The binder covers a patch of its target, a bacterial RNA-binding S4 domain-containing protein, that takes in the end of a helix, parts of the nearby strands and the adjoining loops. This surface mixes hydrophobic side chains with glutamates, amides and exposed backbone. The binder, a 93-residue minibinder, meets it with its first and third helices. All structures here are modelled, so every effect on binding is a prediction rather than a measurement.

Target sequence: MTSHLFTLTNNNEFITLDTLLKLMRLVGSGGEAHAAIQEGIVLVNGAVELQKRKKVRAGDKVEFNGQHLIEVKA

Starting binder: PSEKEILKAVLQPIMILFRIVYDIMERASLEAARIIFRLVVRLRRRQVREIRRELRRMGLSPEQVRRIIRTVKRSMRIQRRTLREIIRRKARQ

## Trial 1: Position 12

Q: What does mutating glutamine 12 to tyrosine, in the binder's first helix, do?

A: It ranks far worse than the start. Gln12 hydrogen-bonds to the backbone of target Gly46 and Val48 and rests against Val48, whereas the tyrosine variant has no reliable placement. A bulky ring probably cannot reproduce the amide's bonds to this loop.

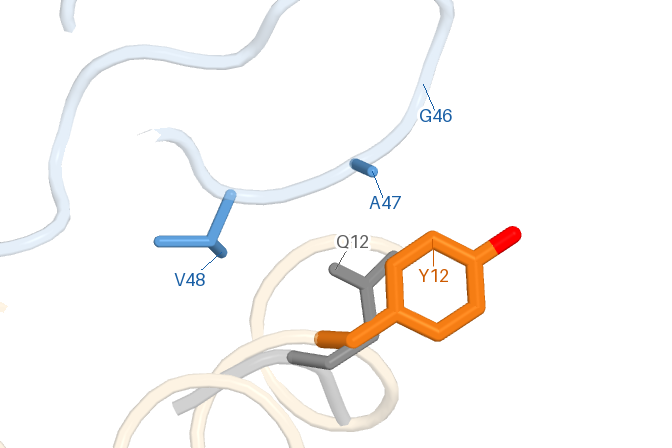
Glutamine 12 to tyrosine, with the old side chain gray, the new one orange, and target Gly46, Ala47 and Val48 blue. In every panel, a dashed line is a polar contact in that particular model; the text counts only contacts that most of the models share.

## Trial 2: Position 78

Q: How does isoleucine 78 to threonine, in the third helix, fare?

A: Computed binding goes up, making this the best design so far. Ile78 lies against target Glu39 and Ile41. Threonine keeps the Ile41 contact and adds a hydrogen bond to Glu39, so its mix of methyl and hydroxyl seems to suit this partly polar spot.

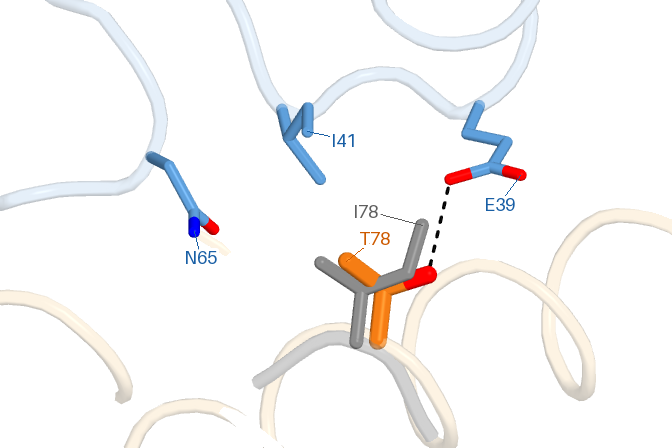
Isoleucine 78 to threonine beside target Glu39, Ile41 and Asn65.

## Trial 3: Positions 11 and 19

Q: What follows from leucine 11 to proline with arginine 19 to leucine, both in the first helix?

A: Predicted affinity is far lower than for the best design so far. Leu11 normally touches target Val48 and Arg19 forms a salt bridge with target Glu63, but this variant cannot be placed with confidence. Proline may distort the helix and leucine has no charge to pair, so either could be responsible.

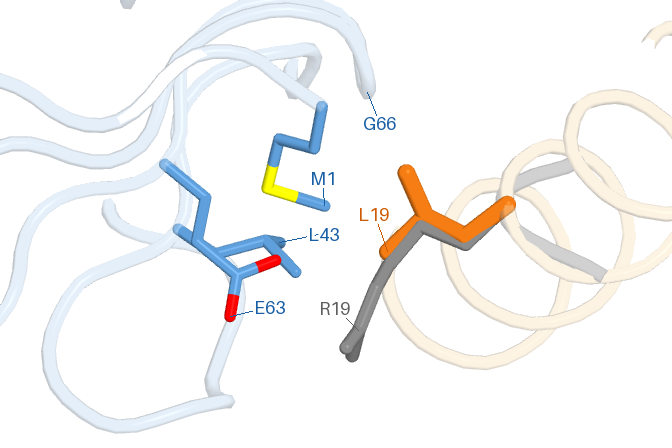
Arginine 19 to leucine, overlaid on the earlier design's pose, with target Met1, Leu43, Glu63 and Gly66.

## Trial 4: Position 82

Q: How does threonine 82 to histidine, in the third helix, compare?

A: It ranks far worse. Like threonine, histidine hydrogen-bonds to target Asn65 and touches Gln67, and it also leans on Asn65. Binder Tyr22 and Gln79 gain hydrogen bonds, but binder Phe18 loses target Asn65 and binder Thr78 loses target Ile41. The larger ring may disturb neighbouring packing more than the new bonds repay.

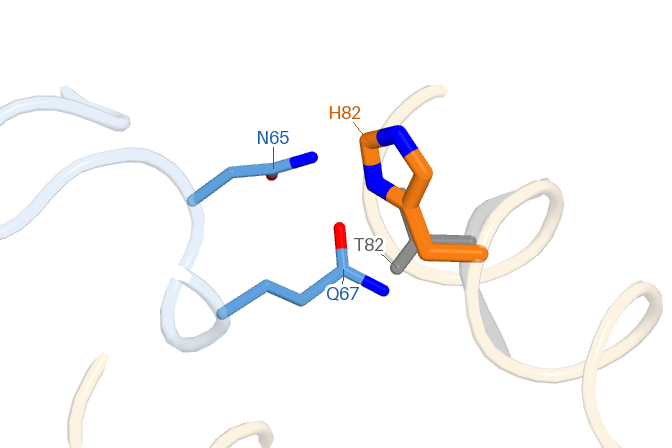
Threonine 82 to histidine beside target Asn65 and Gln67.

## Trial 5: Position 11

Q: What does leucine 11 to alanine do on its own?

A: It is predicted to impair binding severely. Leu11 sits against target Val48, and with alanine the model finds no convincing complex. Since alanine suits helices well, lost hydrophobic contact is the likelier cause.

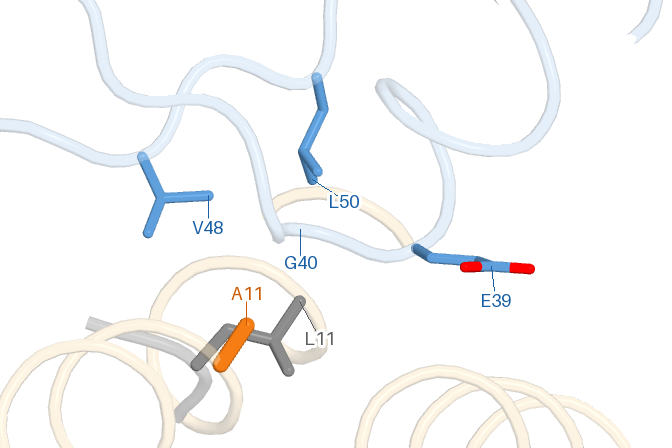
Leucine 11 to alanine with target Glu39, Gly40, Val48 and Leu50.

## Trial 6: Position 4

Q: Early in the first helix, what is the effect of lysine 4 to glutamate?

A: It is expected to enhance affinity, and it is carried forward alongside Thr78. Lys4 only grazes target Leu50, while glutamate settles against it. The closer fit may help, as may a negative charge near the helix's amino end, where it is generally stabilizing.

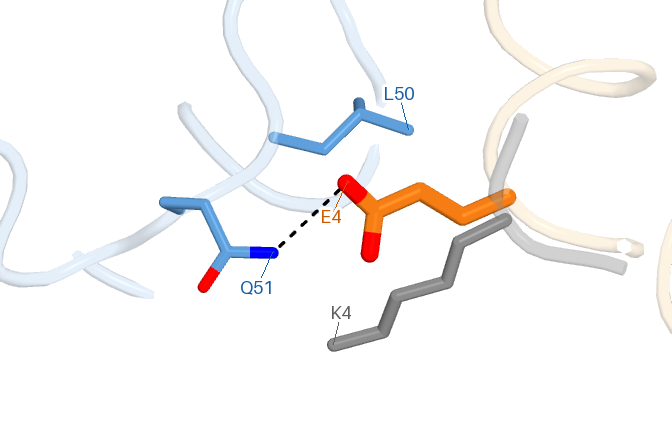
Lysine 4 to glutamate near target Leu50 and Gln51.

## Trial 7: Positions 12 and 19

Q: How do glutamine 12 to serine and arginine 19 to valine fare together?

A: Computed binding drops sharply. Gln12 bonds to the backbone of target Gly46 and Val48, and Arg19 pairs with target Glu63, but no dependable binding mode emerges without them. Serine is probably too short and valine cannot form a salt bridge, though their effects are not separated here.

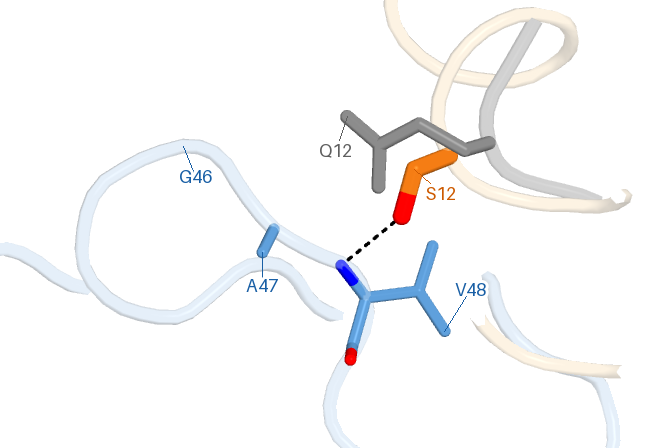
Glutamine 12 to serine beside target Gly46, Ala47 and Val48.

## Trial 8: Position 78

Q: What happens on changing threonine 78 to methionine?

A: The design ranks far worse. Threonine's hydrogen bond to target Glu39 and its packing against Ile41 give way to glancing contacts with both and with Asn65. Together with the isoleucine comparison, this suggests that the site prefers a compact hydrogen-bond donor.

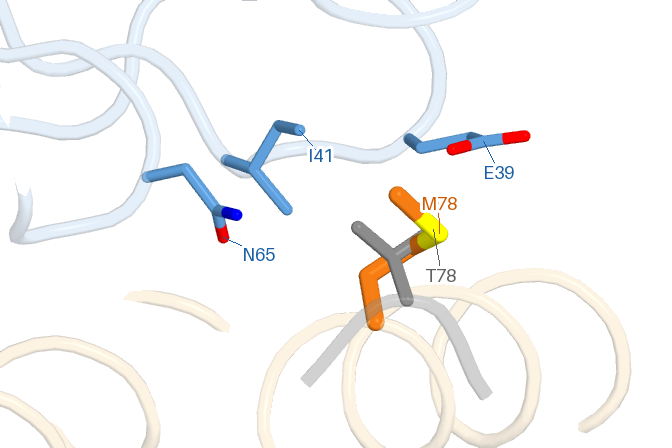
Threonine 78 to methionine with target Glu39, Ile41 and Asn65.

## Trial 9: Position 7

Q: Where does leucine 7 to tryptophan, in the first helix, leave the design?

A: Its predicted affinity is much lower. Leu7 meets target Leu50, whereas the tryptophan variant has no trustworthy position on the target. Both side chains are hydrophobic, so the indole's size or shape is the likely problem.

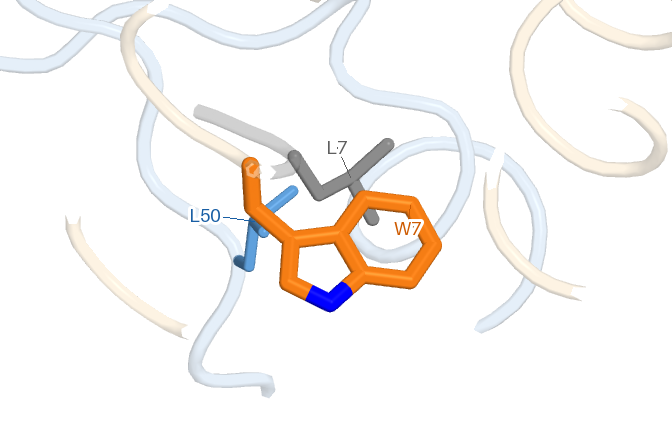
Leucine 7 to tryptophan, overlaid on the earlier design's pose, beside target Leu50.

## Trial 10: Positions 22 and 89

Q: What comes of tyrosine 22 to phenylalanine in the first helix, plus arginine 89 to glutamate in the third?

A: The pair ranks worse. Tyr22 touches target Gly66, while phenylalanine touches Gln67 instead. Binder position 89 makes no lasting target contact in either form. The lost hydroxyl, the reversed charge or both could account for the decline.

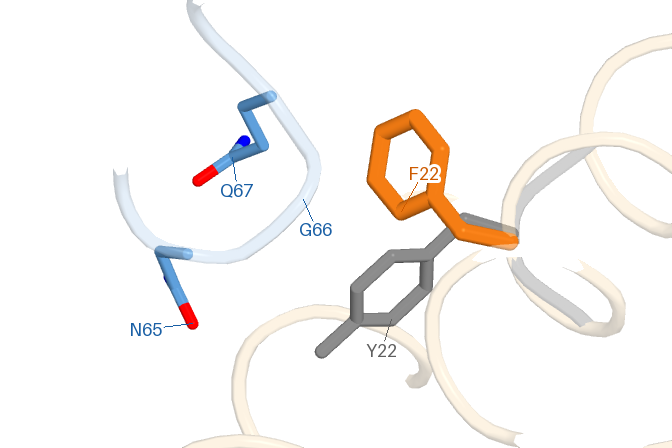
Tyrosine 22 to phenylalanine near target Asn65, Gly66 and Gln67.

## Trial 11: Positions 18 and 75

Q: How about phenylalanine 18 to glutamine in the first helix, with serine 75 to threonine in the third?

A: The pair is predicted to improve binding, and both mutations join Glu4 and Thr78. Neither residue at position 18 holds a steady target contact here, and Thr75 keeps serine's hydrogen bond to the backbone of target Glu39. Binder Met15 loses touch with target Gly40. These contacts do not explain the gain, and neither mutation can be credited alone.

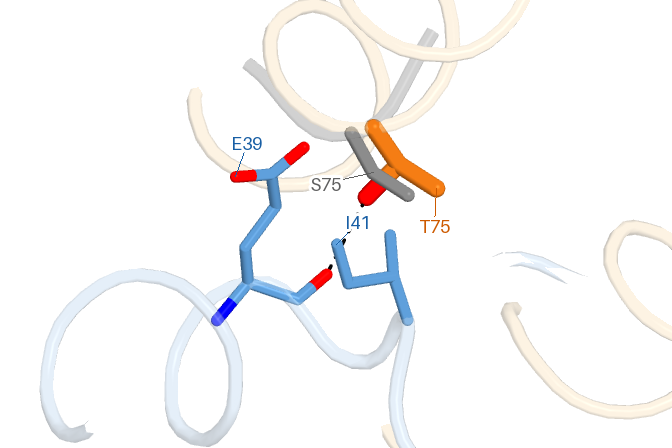
Serine 75 to threonine beside target Glu39 and Ile41.

## Trial 12: Position 37

Q: What does phenylalanine 37 to tyrosine, in the second helix, change?

A: Computed binding stays about level, and the mutation is not kept. Neither ring engages the target consistently, which probably explains why an added hydroxyl matters so little.

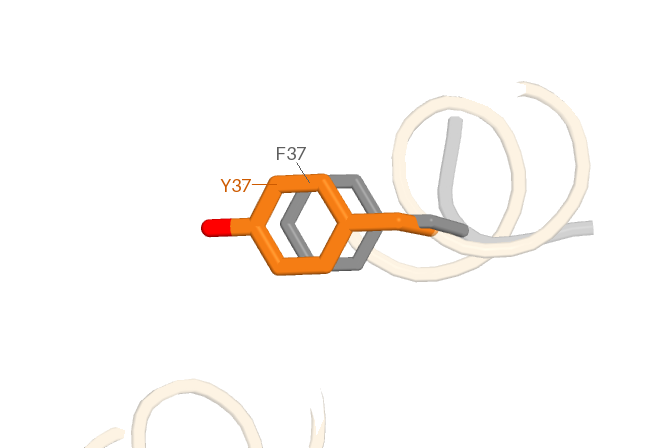
Phenylalanine 37 to tyrosine, with no target residue near enough to draw.

## Trial 13: Position 8

Q: How does lysine 8 to histidine, in the first helix, perform?

A: It is expected to reduce affinity greatly. Lys8 lies along target Leu50, while histidine instead touches Val48 and hydrogen-bonds to its backbone. Binder Gln12 and Met15 also pick up contacts with target Ala47 and Gly40, respectively. Losing the Leu50 contact may outweigh these additions.

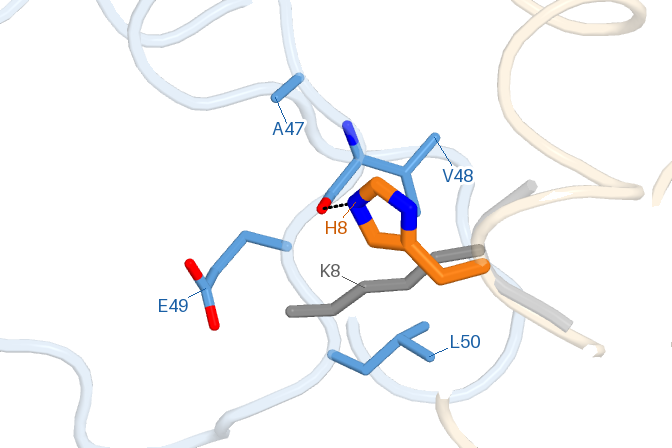
Lysine 8 to histidine with target Ala47, Val48, Glu49 and Leu50.

## Trial 14: Position 12

Q: What is the result of glutamine 12 to leucine?

A: Computed binding goes down steeply. Leucine nestles against target Leu43 and Val48, but its side chain cannot hydrogen-bond to the loop's backbone. Binder Lys8 and Arg19 gain packing, while binder Glu4 loses a hydrogen bond it now makes to target Gln51. As with tyrosine, and perhaps serine, the missing feature appears to be an amide with glutamine's reach.

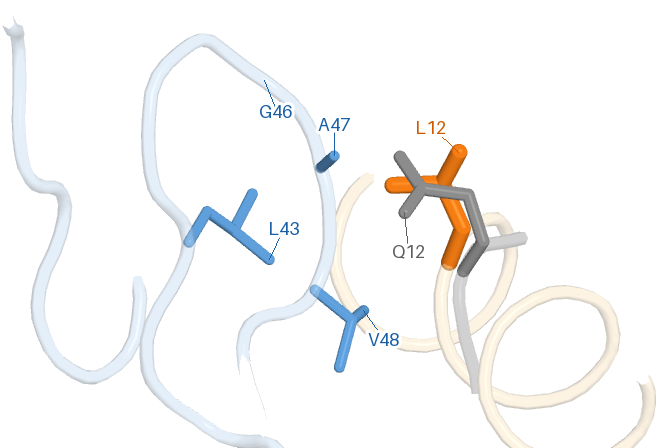
Glutamine 12 to leucine beside target Leu43, Gly46, Ala47 and Val48.

## Trial 15: Positions 4 and 7

Q: What do glutamate 4 to alanine and leucine 7 to arginine do together?

A: They rank far worse than the best design so far. Alanine gives up the hydrogen bond to target Gln51 and most of the contact with Leu50. Arg7 still touches target Leu50, and binder Met15 regains target Gly40. The cost could lie in shortening position 4, in placing a charge beside a hydrophobic residue, or in both.

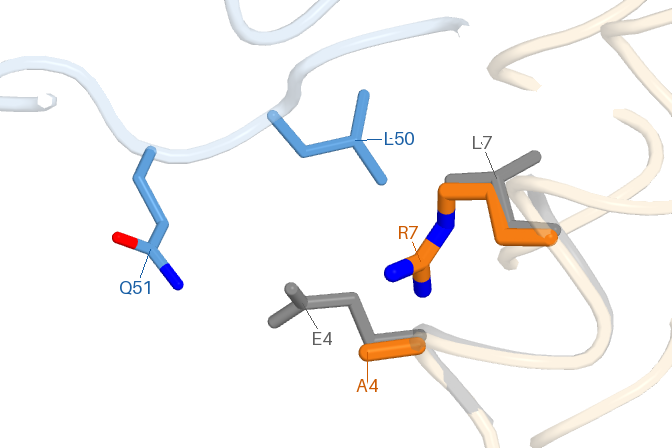
Glutamate 4 to alanine and leucine 7 to arginine near target Leu50 and Gln51.

## Trial 16: Position 22

Q: How does tyrosine 22 to phenylalanine fare by itself?

A: Predicted affinity is far lower. Tyr22 rests on target Gly66, whereas phenylalanine here keeps no stable target contact. Both Phe22 variants lose Gly66, suggesting that the hydroxyl helps seat the ring there. Trial 10 starts from a different design, so its milder decline does not establish a benefit from Glu89.

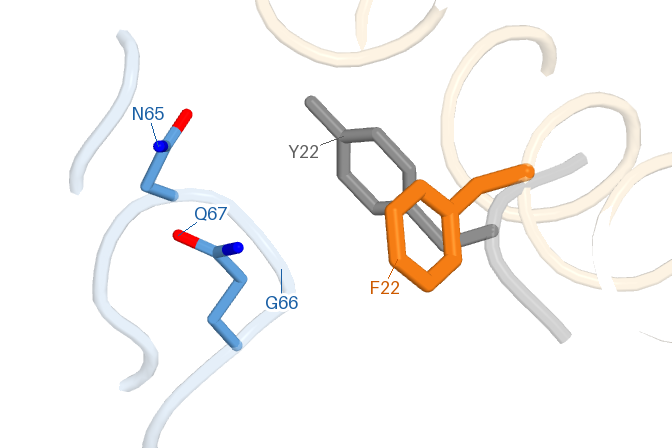
Tyrosine 22 to phenylalanine with target Asn65, Gly66 and Gln67.

## The best design overall

The design from trial 11 comes out on top and ranks far better than the start. It carries lysine 4 to glutamate, phenylalanine 18 to glutamine, serine 75 to threonine and isoleucine 78 to threonine, and its interface is modelled with confidence.

Final binder: PSEEEILKAVLQPIMILQRIVYDIMERASLEAARIIFRLVVRLRRRQVREIRRELRRMGLSPEQVRRIIRTVKRTMRTQRRTLREIIRRKARQ

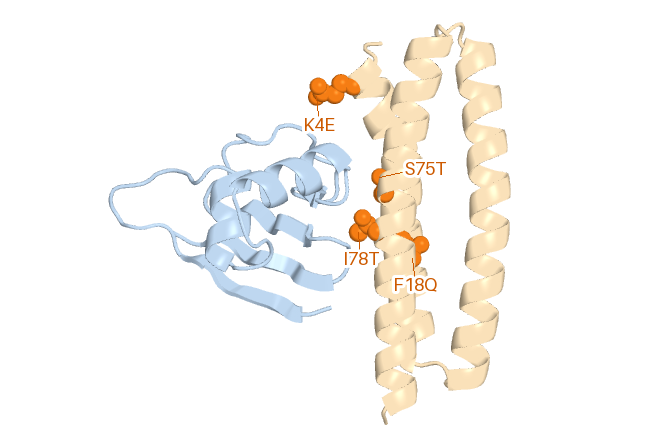
The whole final complex, with the target pale blue, the binder pale orange and the side chains that differ from the start as orange spheres.

## What this target wants from a binder

Along the binder's first helix, the predictions favor a close fit to the target loop from Gly46 to Gln51. Glutamine at 12 bonds to the loop's backbone, and leucines at 7 and 11 cover target Leu50 and Val48. Glutamate at 4 and lysine at 8 also meet Leu50, with the glutamate bonding to target Gln51. Farther along, tyrosine is preferred at 22, against target Gly66. Binder Met15 covers target Ile41 and Leu43, and binder Arg19 pairs with target Glu63, although no trial isolates either.

On the third helix, the predictions favor small hydroxyl-bearing side chains: threonine at 78 for target Glu39 and Ile41, and threonine at 82 for target Asn65 and Gln67. Binder Thr75 bonds to the backbone of target Glu39, but its advantage is seen only together with binder Gln18.

The predictions argue against bulkier residues at 7, 78 and 82, alanine at 11, histidine at 8, and removing the amide at 12 or the hydroxyl at 22. Extra contacts alone are a poor guide, since several variants gain them and still rank far worse.